The target is a transposase IS200-like domain-containing protein.

Target sequence: MTHRTHMRLQSFDYGSHYSYFVTICTYKRYHAFGKISENGFVPIIPEIQKIFTETIDEILKEYPGIEFDNAVMMPDHIHLLITNISDNNIPLGDIVASFKIRLTKKYGYLVKQRKIPPYKHKLLQKNYYDHIITDDDDYDKTYDYITNNPISWWLRHGDSK

Starting minibinder: SEEDDDEDDDGDPNQRQDPRLMAKALKRMIRRGEITLEEGIEFARELRGRKDAEWVIEELRKL

Modelled complex:
């Protein structure tokens, strides 16, 4: 049993879940965050992984009713599984905007410190992709997709690396 | 020149992140002292592109 049902709070009426699968891509799909090895995601430097987790922590503090049920950073994109367990209808775009600003700020600081090379033009694409999760099967498949993203990437590209 | 707005790679031009939510997030961070007004203006330019950032920047200057 690799996963039991990934339970989320079903506190909002009608049995529906306010969960979203969000994808944020780098500008031109540049590999701004790192690479994939046989052992998973390898950030350009360890601080790249740190700024990712710090950004998540700051969003959780900013929006007390939000949970990140799963998350992954890939070389050219980020996947987030976000659940809103509050009584407030927080717009997803507000959360994503704050996430992008905070991550860009932290990444920019690493560039200023000359720890990583500067990116060309911008770090992240202007628009993001989202998918509203409406049932438990979709939730479980999305959760597993995020967990397995590094492995799936490696299987798709690994023999050329 | 990095001054060019390269809108070609930002996905569907009809599906842009809502500038009102971007402005709201930036204003919140400025009010909390997490970023300065100047930093907020720079983030607006980067995250929206120079052309699309003008409305957001005008909103920030109202703080």
């Amino acid at each position: 049993m690799t996963h039991r049902t990934h339970m989320r709070l079903q506190s909002f009426d009608y049995g529906s879940h306010y969960s979203y699968f969000v994808t944020i891509c780098t500008y031109k799909r540049y590999h701004a965050f790192g690479k994939i090895s046989e052992n998973g995601f390898v950030p350009i430097i360890p601080e790249i992984q740190k700024i990712f987790t710090e950004t998540i922590d700051e969003i959780l503090k900013e929006y007390p009713g939000i949970e990140f049920d799963n998350a992954v950073m890939m070389p050219d994109h980020i996947h987030l599984l976000i659940t809103n367990i509050s009584d407030n209808n927080i717009p997803l775009g507000d959360i994503v905007a704050s996430f992008k600003i905070r991550l860009t700020k932290k990444y920019g600081y690493l560039v200023k410190q000359r720890k990583i090379p500067p990116y060309k033009h911008k770090l992240l694409q202007k628009n993001y992709y989202d998918h509203i999760i409406t049932d438990d099967d979709d939730y479980d498949k999305t959760y597993d997709y995020i967990t397995n993203n590094p492995i799936s990437w490696w299987l798709r590209h690994g023999d050329s690396k | 020149s990095e001054e060019d707005d390269d809108e070609d790679d930002d996905g569907d031009p009809n599906q842009r992140q809502d500038p009102r939510l971007m402005a709201k997030a930036l204003k919140r961070m400025i009010r909390r002292g997490e970023i300065t007004l100047e930093e907020g203006i720079e983030f607006a330019r980067e995250l929206r592109g120079r052309k699309d950032a003008e409305w957001v920047i005008e909103e920030l200057r109202k703080l």

All structures and binding outcomes described here were computed, and none was measured.

## Mutant 1: positions 10 and 43

The starting design served as the first template and received p.Asp10Ser + p.Phe43Trp. Binder loop residue Asp10 had only grazed target Gln125, Lys126 and Asn127, while Phe43, on the binder's second helix, rested against target Ile101, Thr104 and Lys105. Predicted affinity decreased. The mutant had no reliable modelled pose; tryptophan may have been too bulky, but the lost negative charge could also have mattered.

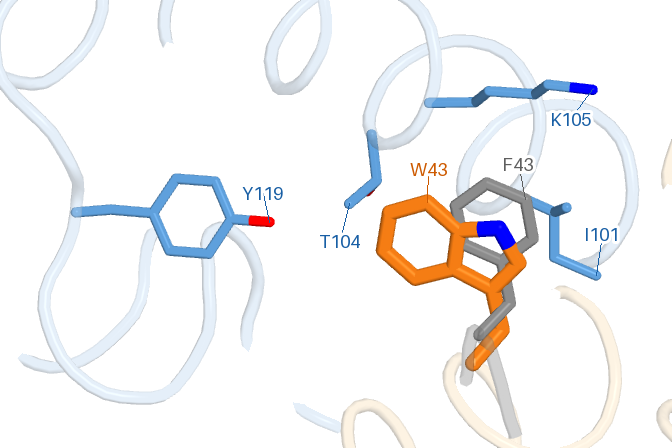
Binder p.Phe43Trp, with the old side chain in gray, the new one in orange, and target Ile101, Thr104, Lys105 and Tyr119 in blue. Here and below, any dashes link polar atoms that lie close in one sampled model; the description keeps to bonds found in a majority of the models.

## Mutant 2: positions 9 and 49

Next came p.Asp9Leu + p.Gly49Asp, both in binder loops. Asp9 had lain against target Tyr27 and hydrogen-bonded to the backbone of target Lys28, whereas Gly49 had no regular partner. Computed binding went down, and the binder's placement became uncertain. Leucine cannot form a side-chain hydrogen bond, and aspartate allows fewer backbone shapes than glycine, so either could have contributed.

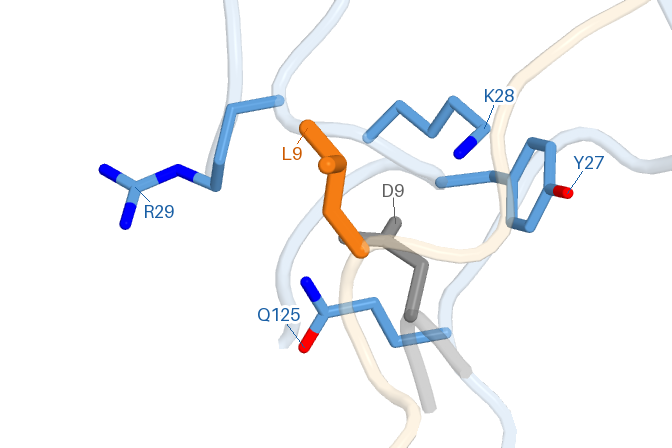
Binder p.Asp9Leu, overlaid on the template's pose, near target Tyr27, Lys28 and Arg29.

## Mutant 3: positions 16 and 49

In p.Arg16Gly + p.Gly49Asp, the same glycine replacement accompanied the removal of a binder loop arginine that had just brushed target Asn127. This mutant was predicted to bind worse, with no convincing docked position. Neither original residue offered much contact to lose, which hinted at an effect on loop shape. The shared p.Gly49Asp was a suspect, though it was not tested alone.

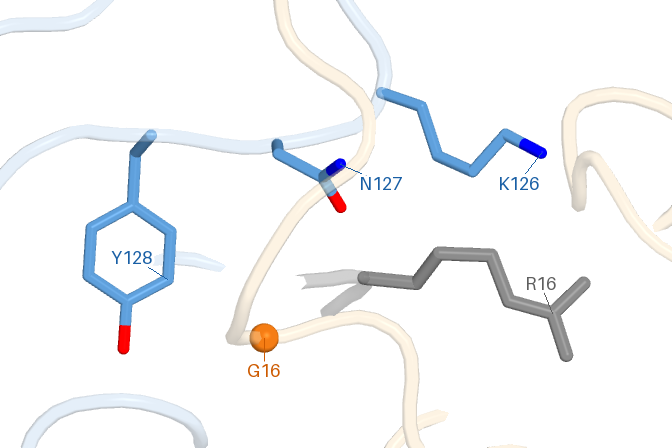
Binder p.Arg16Gly, overlaid on the template's pose, beside target Lys126, Asn127 and Tyr128.

## Mutant 4: positions 12 and 13

The mutations p.Asp12Glu + p.Pro13Ala altered neighboring binder loop residues, neither in steady contact with the target. Predicted affinity increased, and this mutant became the template.

Glu12 formed a salt bridge with target Arg29, and Ala13 settled against target Asn127 and Tyr128. Binder Gln15 also gained packing and a hydrogen bond with target Asp130. Glutamate's longer reach and release from proline's rigid ring may have let the loop fit more closely, although their contributions could not be separated.

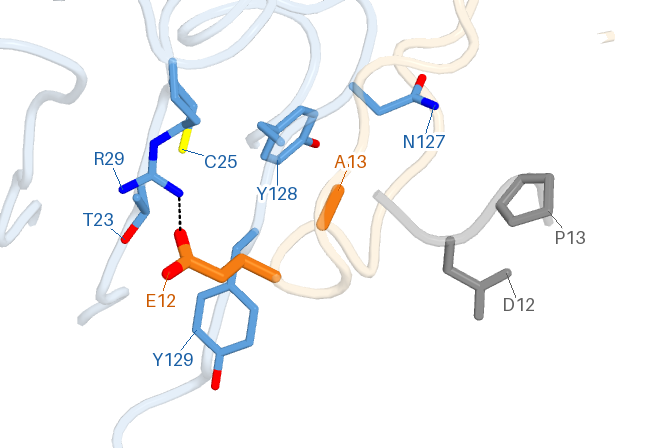
Binder p.Asp12Glu + p.Pro13Ala near target Arg29, Asn127 and Tyr128, with the old binder overlaid on the new pose.

## Mutant 5: positions 9 and 12

On the new template, p.Asp9Glu + p.Glu12Gln lengthened a binder loop residue that skimmed target Gln125 and neutralized the one paired with target Arg29. Computed binding stayed about level, so the template was kept.

Gln12 had only faint contact with target Arg29 and Tyr129. However, Glu9 packed against target Asn127 and hydrogen-bonded to its backbone, and binder Arg16 also leaned on that residue. These gains may have offset the lost salt bridge.

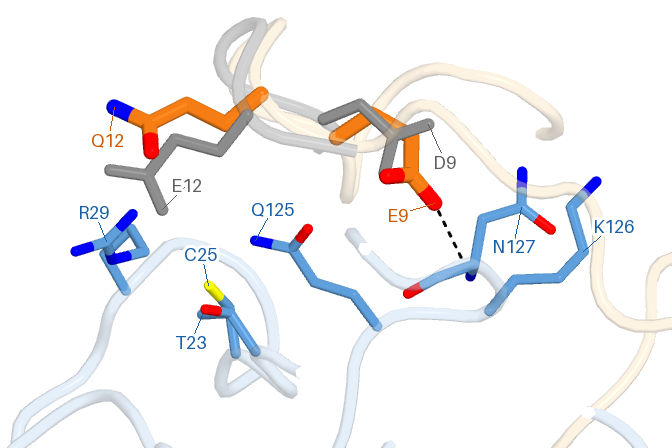
Binder p.Asp9Glu + p.Glu12Gln with target Arg29, Gln125 and Asn127.

## Mutant 6: positions 39 and 47

Both mutations in p.Glu39Asp + p.Leu47Phe fell on the binder's second helix. Glu39 had lightly touched target Lys105, and Leu47 had sat loosely by target Lys100, Ile101, Thr104 and Lys126. The result was expected to be a weaker binder.

Phe47 packed against target Lys100, Thr104 and Leu124, but binder Phe43 traded target Lys105 for Lys100, and binder Gln17 lost its packing with target Tyr128. The added ring may have nudged the helix out of place.

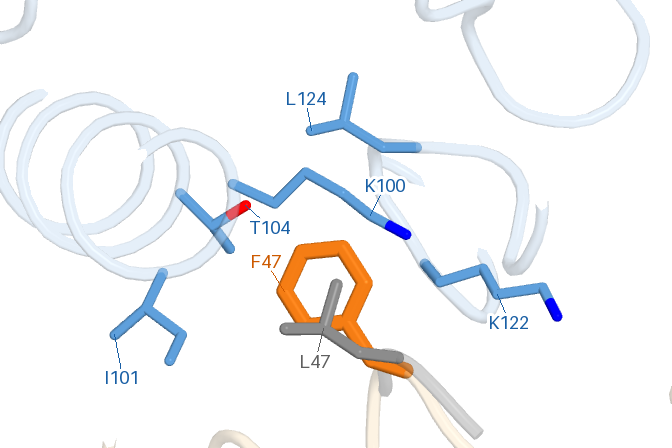
Binder p.Leu47Phe among target Lys100, Ile101, Thr104 and Leu124.

## Mutant 7: positions 10 and 26

This mutant carried p.Asp10Glu + p.Leu26Tyr. Binder Asp10 was at the fringe of target Arg29, while Leu26, on the first helix, made a hydrophobic contact with target Ile101. Predicted affinity fell sharply, and no dependable complex emerged. A large ring tipped with a hydroxyl plausibly fitted poorly against isoleucine, though the loop mutation could have shared the blame.

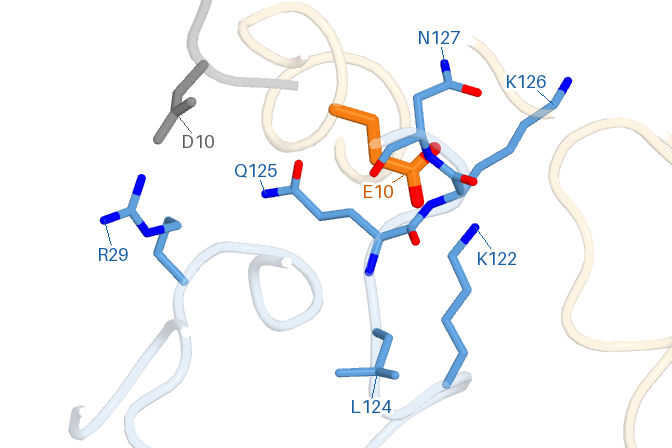
Binder p.Asp10Glu, overlaid on the template's pose, near target Arg29, Gln125 and Lys126.

## Mutant 8: position 34

The single mutation p.Glu34Asp shortened an acid in the loop between the binder's first two helices, where it had formed a salt bridge with target Arg102. Predicted affinity was essentially unchanged, and the mutation was not retained. Asp34 preserved the bridge, and its backbone hydrogen-bonded to target Lys105. Either acid apparently had enough reach.

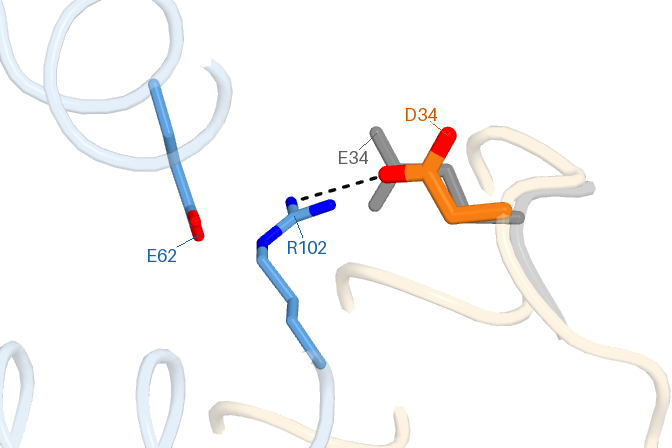
Binder p.Glu34Asp with target Glu62 and Arg102.

## Mutant 9: positions 14 and 34

With p.Asn14His + p.Glu34Pro, the binder's salt-bridge partner for target Arg102 changed alongside a loop asparagine. Asn14 had packed against target Tyr129, made a backbone-to-backbone hydrogen bond with target Tyr128, and hydrogen-bonded to the backbone of target Asp130.

Computed binding dropped steeply, leaving no trustworthy pose. Histidine may not have reproduced asparagine's bonding geometry, while proline removed a charge and constrained the backbone. Either might have been enough.

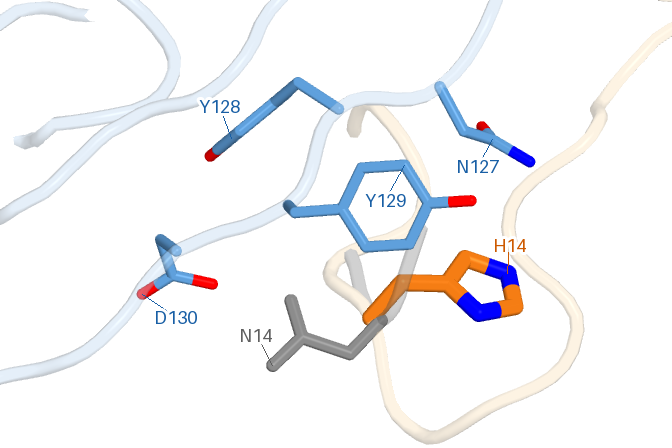
Binder p.Asn14His beside target Tyr128, Tyr129 and Asp130.

## Mutant 10: positions 21 and 25

The binder's first helix took p.Leu21Ile + p.Ala25Gly. Leu21 had covered target Gly93, and Ala25 had made glancing contact with target Asp94, Ala97, Ser98 and Ile101. The mutant was predicted to bind far worse and could not be placed with confidence. Both isoleucine, which branches close to the backbone, and flexible glycine favor helices less than the residues they replaced, so the helix may have become less stable.

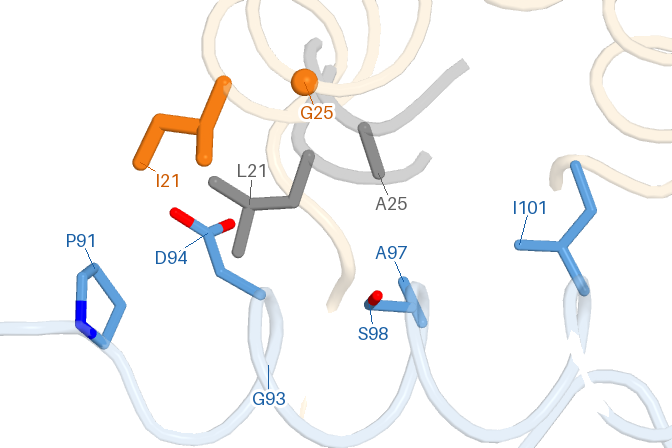
Binder p.Leu21Ile + p.Ala25Gly facing target Gly93, Asp94, Ala97 and Ser98.

## Mutant 11: positions 27 and 43

The pair p.Lys27Ala + p.Phe43Leu replaced a first-helix binder lysine with no lasting target contact and the ring lying on target Ile101, Thr104 and Lys105. Computed binding went up substantially, making this the new template.

Ala27 stayed clear of the target, and Leu43 packed against target Thr104 and Lys105. Binder Leu47 gained packing with target Lys100 and binder Asp10 a hydrogen bond to target Gln125, although binder Lys24 lost its salt bridge to target Asp94. The smaller leucine may have seated the second helix better, but alanine could also have helped by stabilizing the first.

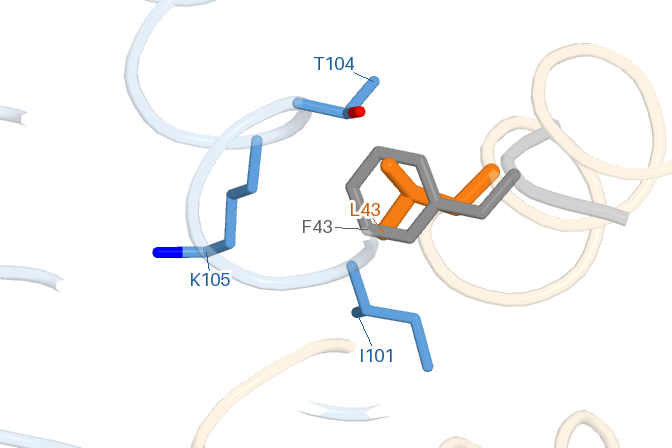
Binder p.Phe43Leu against target Ile101, Thr104 and Lys105.

## Mutant 12: positions 7 and 43

In p.Glu7Lys + p.Leu43Thr, a binder loop residue without a steady partner reversed its charge, and the leucine on target Thr104 and Lys105 became smaller and more polar. This was expected to be a much weaker binder.

Lys7 found no partner either, Thr43 packed against target Ile101 instead, and binder Asp10 lost a salt bridge with target Arg29. New packing of binder Asp9 on target Gln125 and binder Met29 on target Ser98 did not compensate. Threonine may have underfilled leucine's space, and lysine may have disturbed the acidic loop.

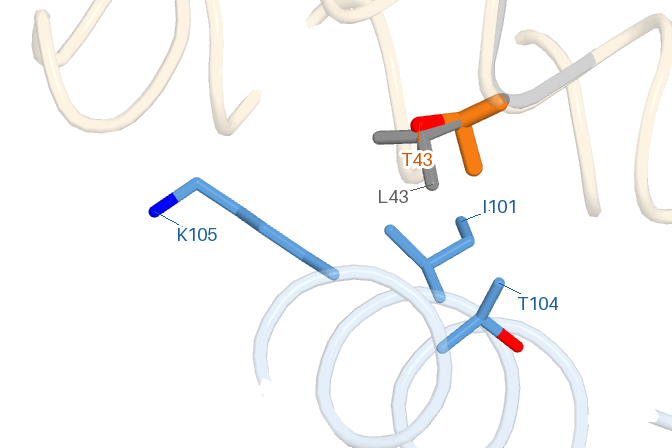
Binder p.Leu43Thr with target Ile101, Thr104 and Lys105.

## Mutant 13: position 49

On its own, p.Gly49Ser added a small side chain to the loop after the binder's second helix, where glycine had only brushed target Lys122. Predicted affinity decreased greatly, and the bound arrangement became uncertain. So slight a contact did not explain the loss. The loop probably needed glycine's backbone freedom or tiny size, consistent with both earlier mutants carrying aspartate here.

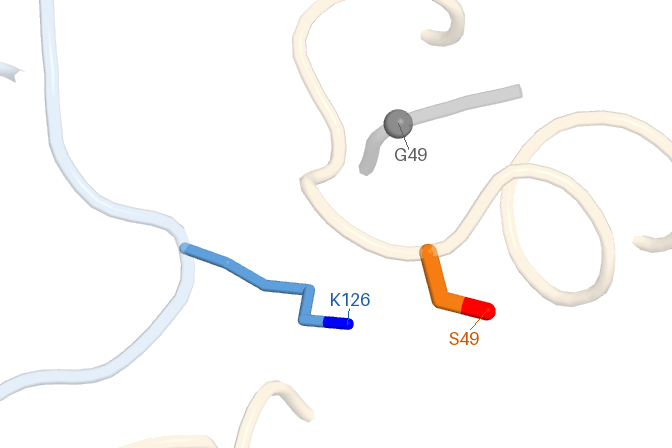
Binder p.Gly49Ser, overlaid on the template's pose, near target Lys126.

## Mutant 14: positions 12 and 47

Before p.Glu12Val + p.Leu47Tyr, binder Glu12 was only loosely touching target Arg29 and Tyr129, while Leu47 nestled against target Lys100, Ile101 and Thr104. Computed binding went down by a wide margin.

Val12 packed against target Tyr129. Tyr47 lay on target Lys100, Thr104 and Leu124, hydrogen-bonding to the lysine's backbone and to the threonine. Binder Lys24 regained its bridge to target Asp94, but binder Glu34 came near the like-charged target Glu58. As with phenylalanine, a ring at position 47 may have shifted the interface despite its new contacts, though valine's role remained unresolved.

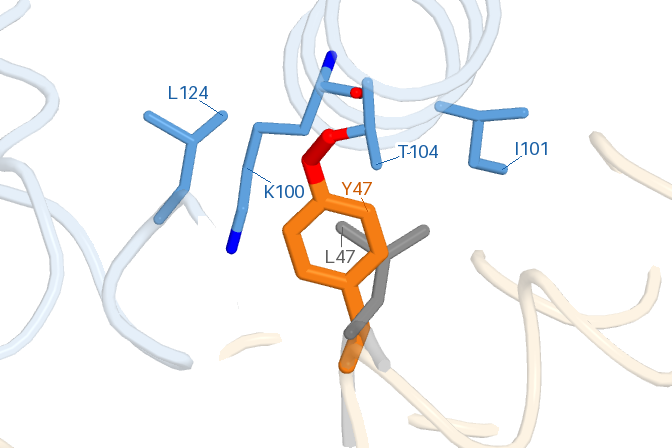
Binder p.Leu47Tyr among target Lys100, Ile101, Thr104 and Leu124.

## Mutant 15: position 48

The mutation p.Arg48Met replaced a binder loop arginine that had lain against target Lys126. The mutant was predicted to bind better and took over as the template.

The Met48 backbone hydrogen-bonded to target Lys122, while binder Gln17 gained a hydrogen bond to target Lys100 and gave up packing with target Tyr128. Removing a positive charge near these lysines likely eased repulsion, so the benefit may not have been specific to methionine.

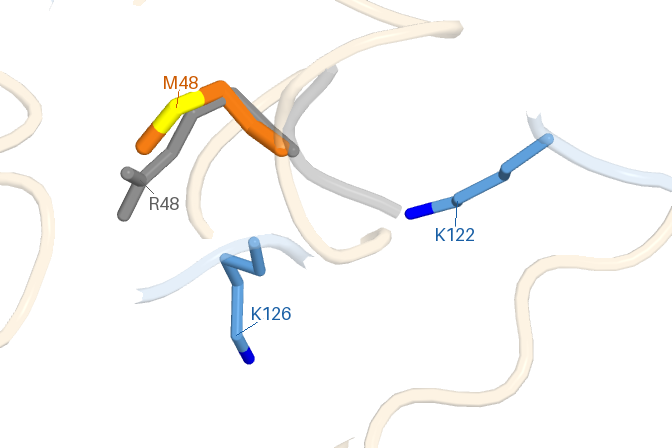
Binder p.Arg48Met beside target Lys122 and Lys126.

## Mutant 16: position 42

A charge reversal, p.Glu42Arg, changed a second-helix binder residue in marginal contact with target Lys112. Computed binding hardly moved, and the template stayed. Arg42 made no persistent target contact, suggesting that the original attraction had contributed little.

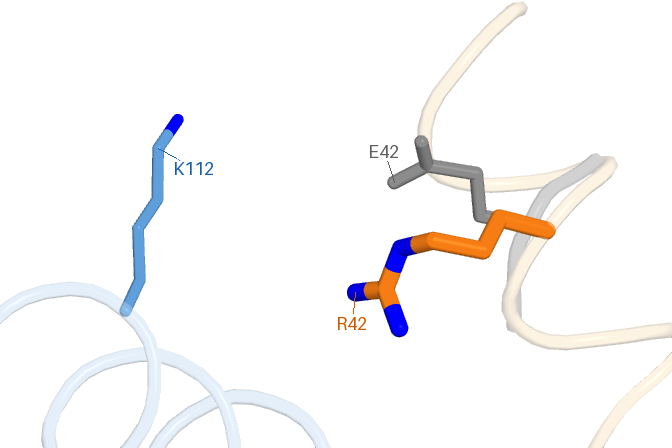
Binder p.Glu42Arg near target Lys112.

## Mutant 17: positions 2 and 42

The combination p.Glu2Leu + p.Glu42Lys replaced a glutamate near the binder's N-terminus, with no regular target partner, and the one grazing target Lys112. It was predicted to bind about as well as the template and was not adopted. Neither new residue engaged the target consistently, which probably explained the tolerance.

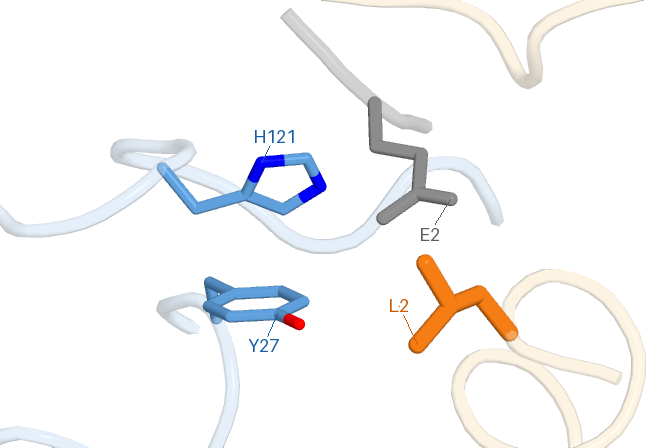
Binder p.Glu2Leu with target Tyr27 and His121, the old binder overlaid on the new pose.

## What the predictions favored

The best design was mutant 15, carrying p.Asp12Glu + p.Pro13Ala + p.Lys27Ala + p.Phe43Leu + p.Arg48Met. It had a confidently modelled interface and was predicted to bind far better than the starting design.

Final sequence: SEEDDDEDDDGEANQRQDPRLMAKALARMIRRGEITLEEGIELARELMGRKDAEWVIEELRKL

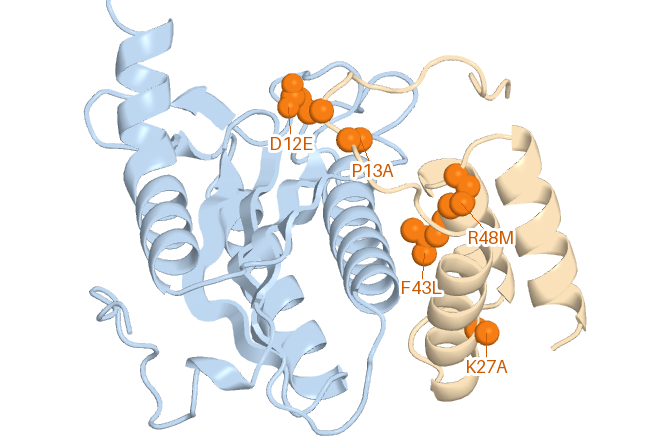
The final complex, with the target in pale blue, the binder in pale orange, and side chains that differ from the start as orange spheres.

The predictions favored medium-sized, nonaromatic hydrophobic side chains along the target helix from Gly93 to Lys105, supplied by binder Leu21, Met22, Leu26, Met29, Ile35, Leu43 and Leu47. Polar contacts bordered this patch: binder Arg28 paired with target Glu62 and Asp94, either acid at binder position 34 met target Arg102, and binder Glu46 hydrogen-bonded to target Tyr119.

They also favored a polar binder loop along target residues 125 to 130, with alanine at 13, hydrogen bonds from Asp9, Asn14, Gln15 and Gln17, and Asp10 paired with target Arg29. After the binder's second helix, they preferred uncharged methionine to arginine at 48, and glycine at 49.

Replacing binder Gly49 was the clearest thing to avoid. Paired mutations also argued, less conclusively, against aromatic rings at binder positions 26, 43 and 47, threonine at 43, histidine at 14, proline at 34, and poorer helix formers at 21 and 25.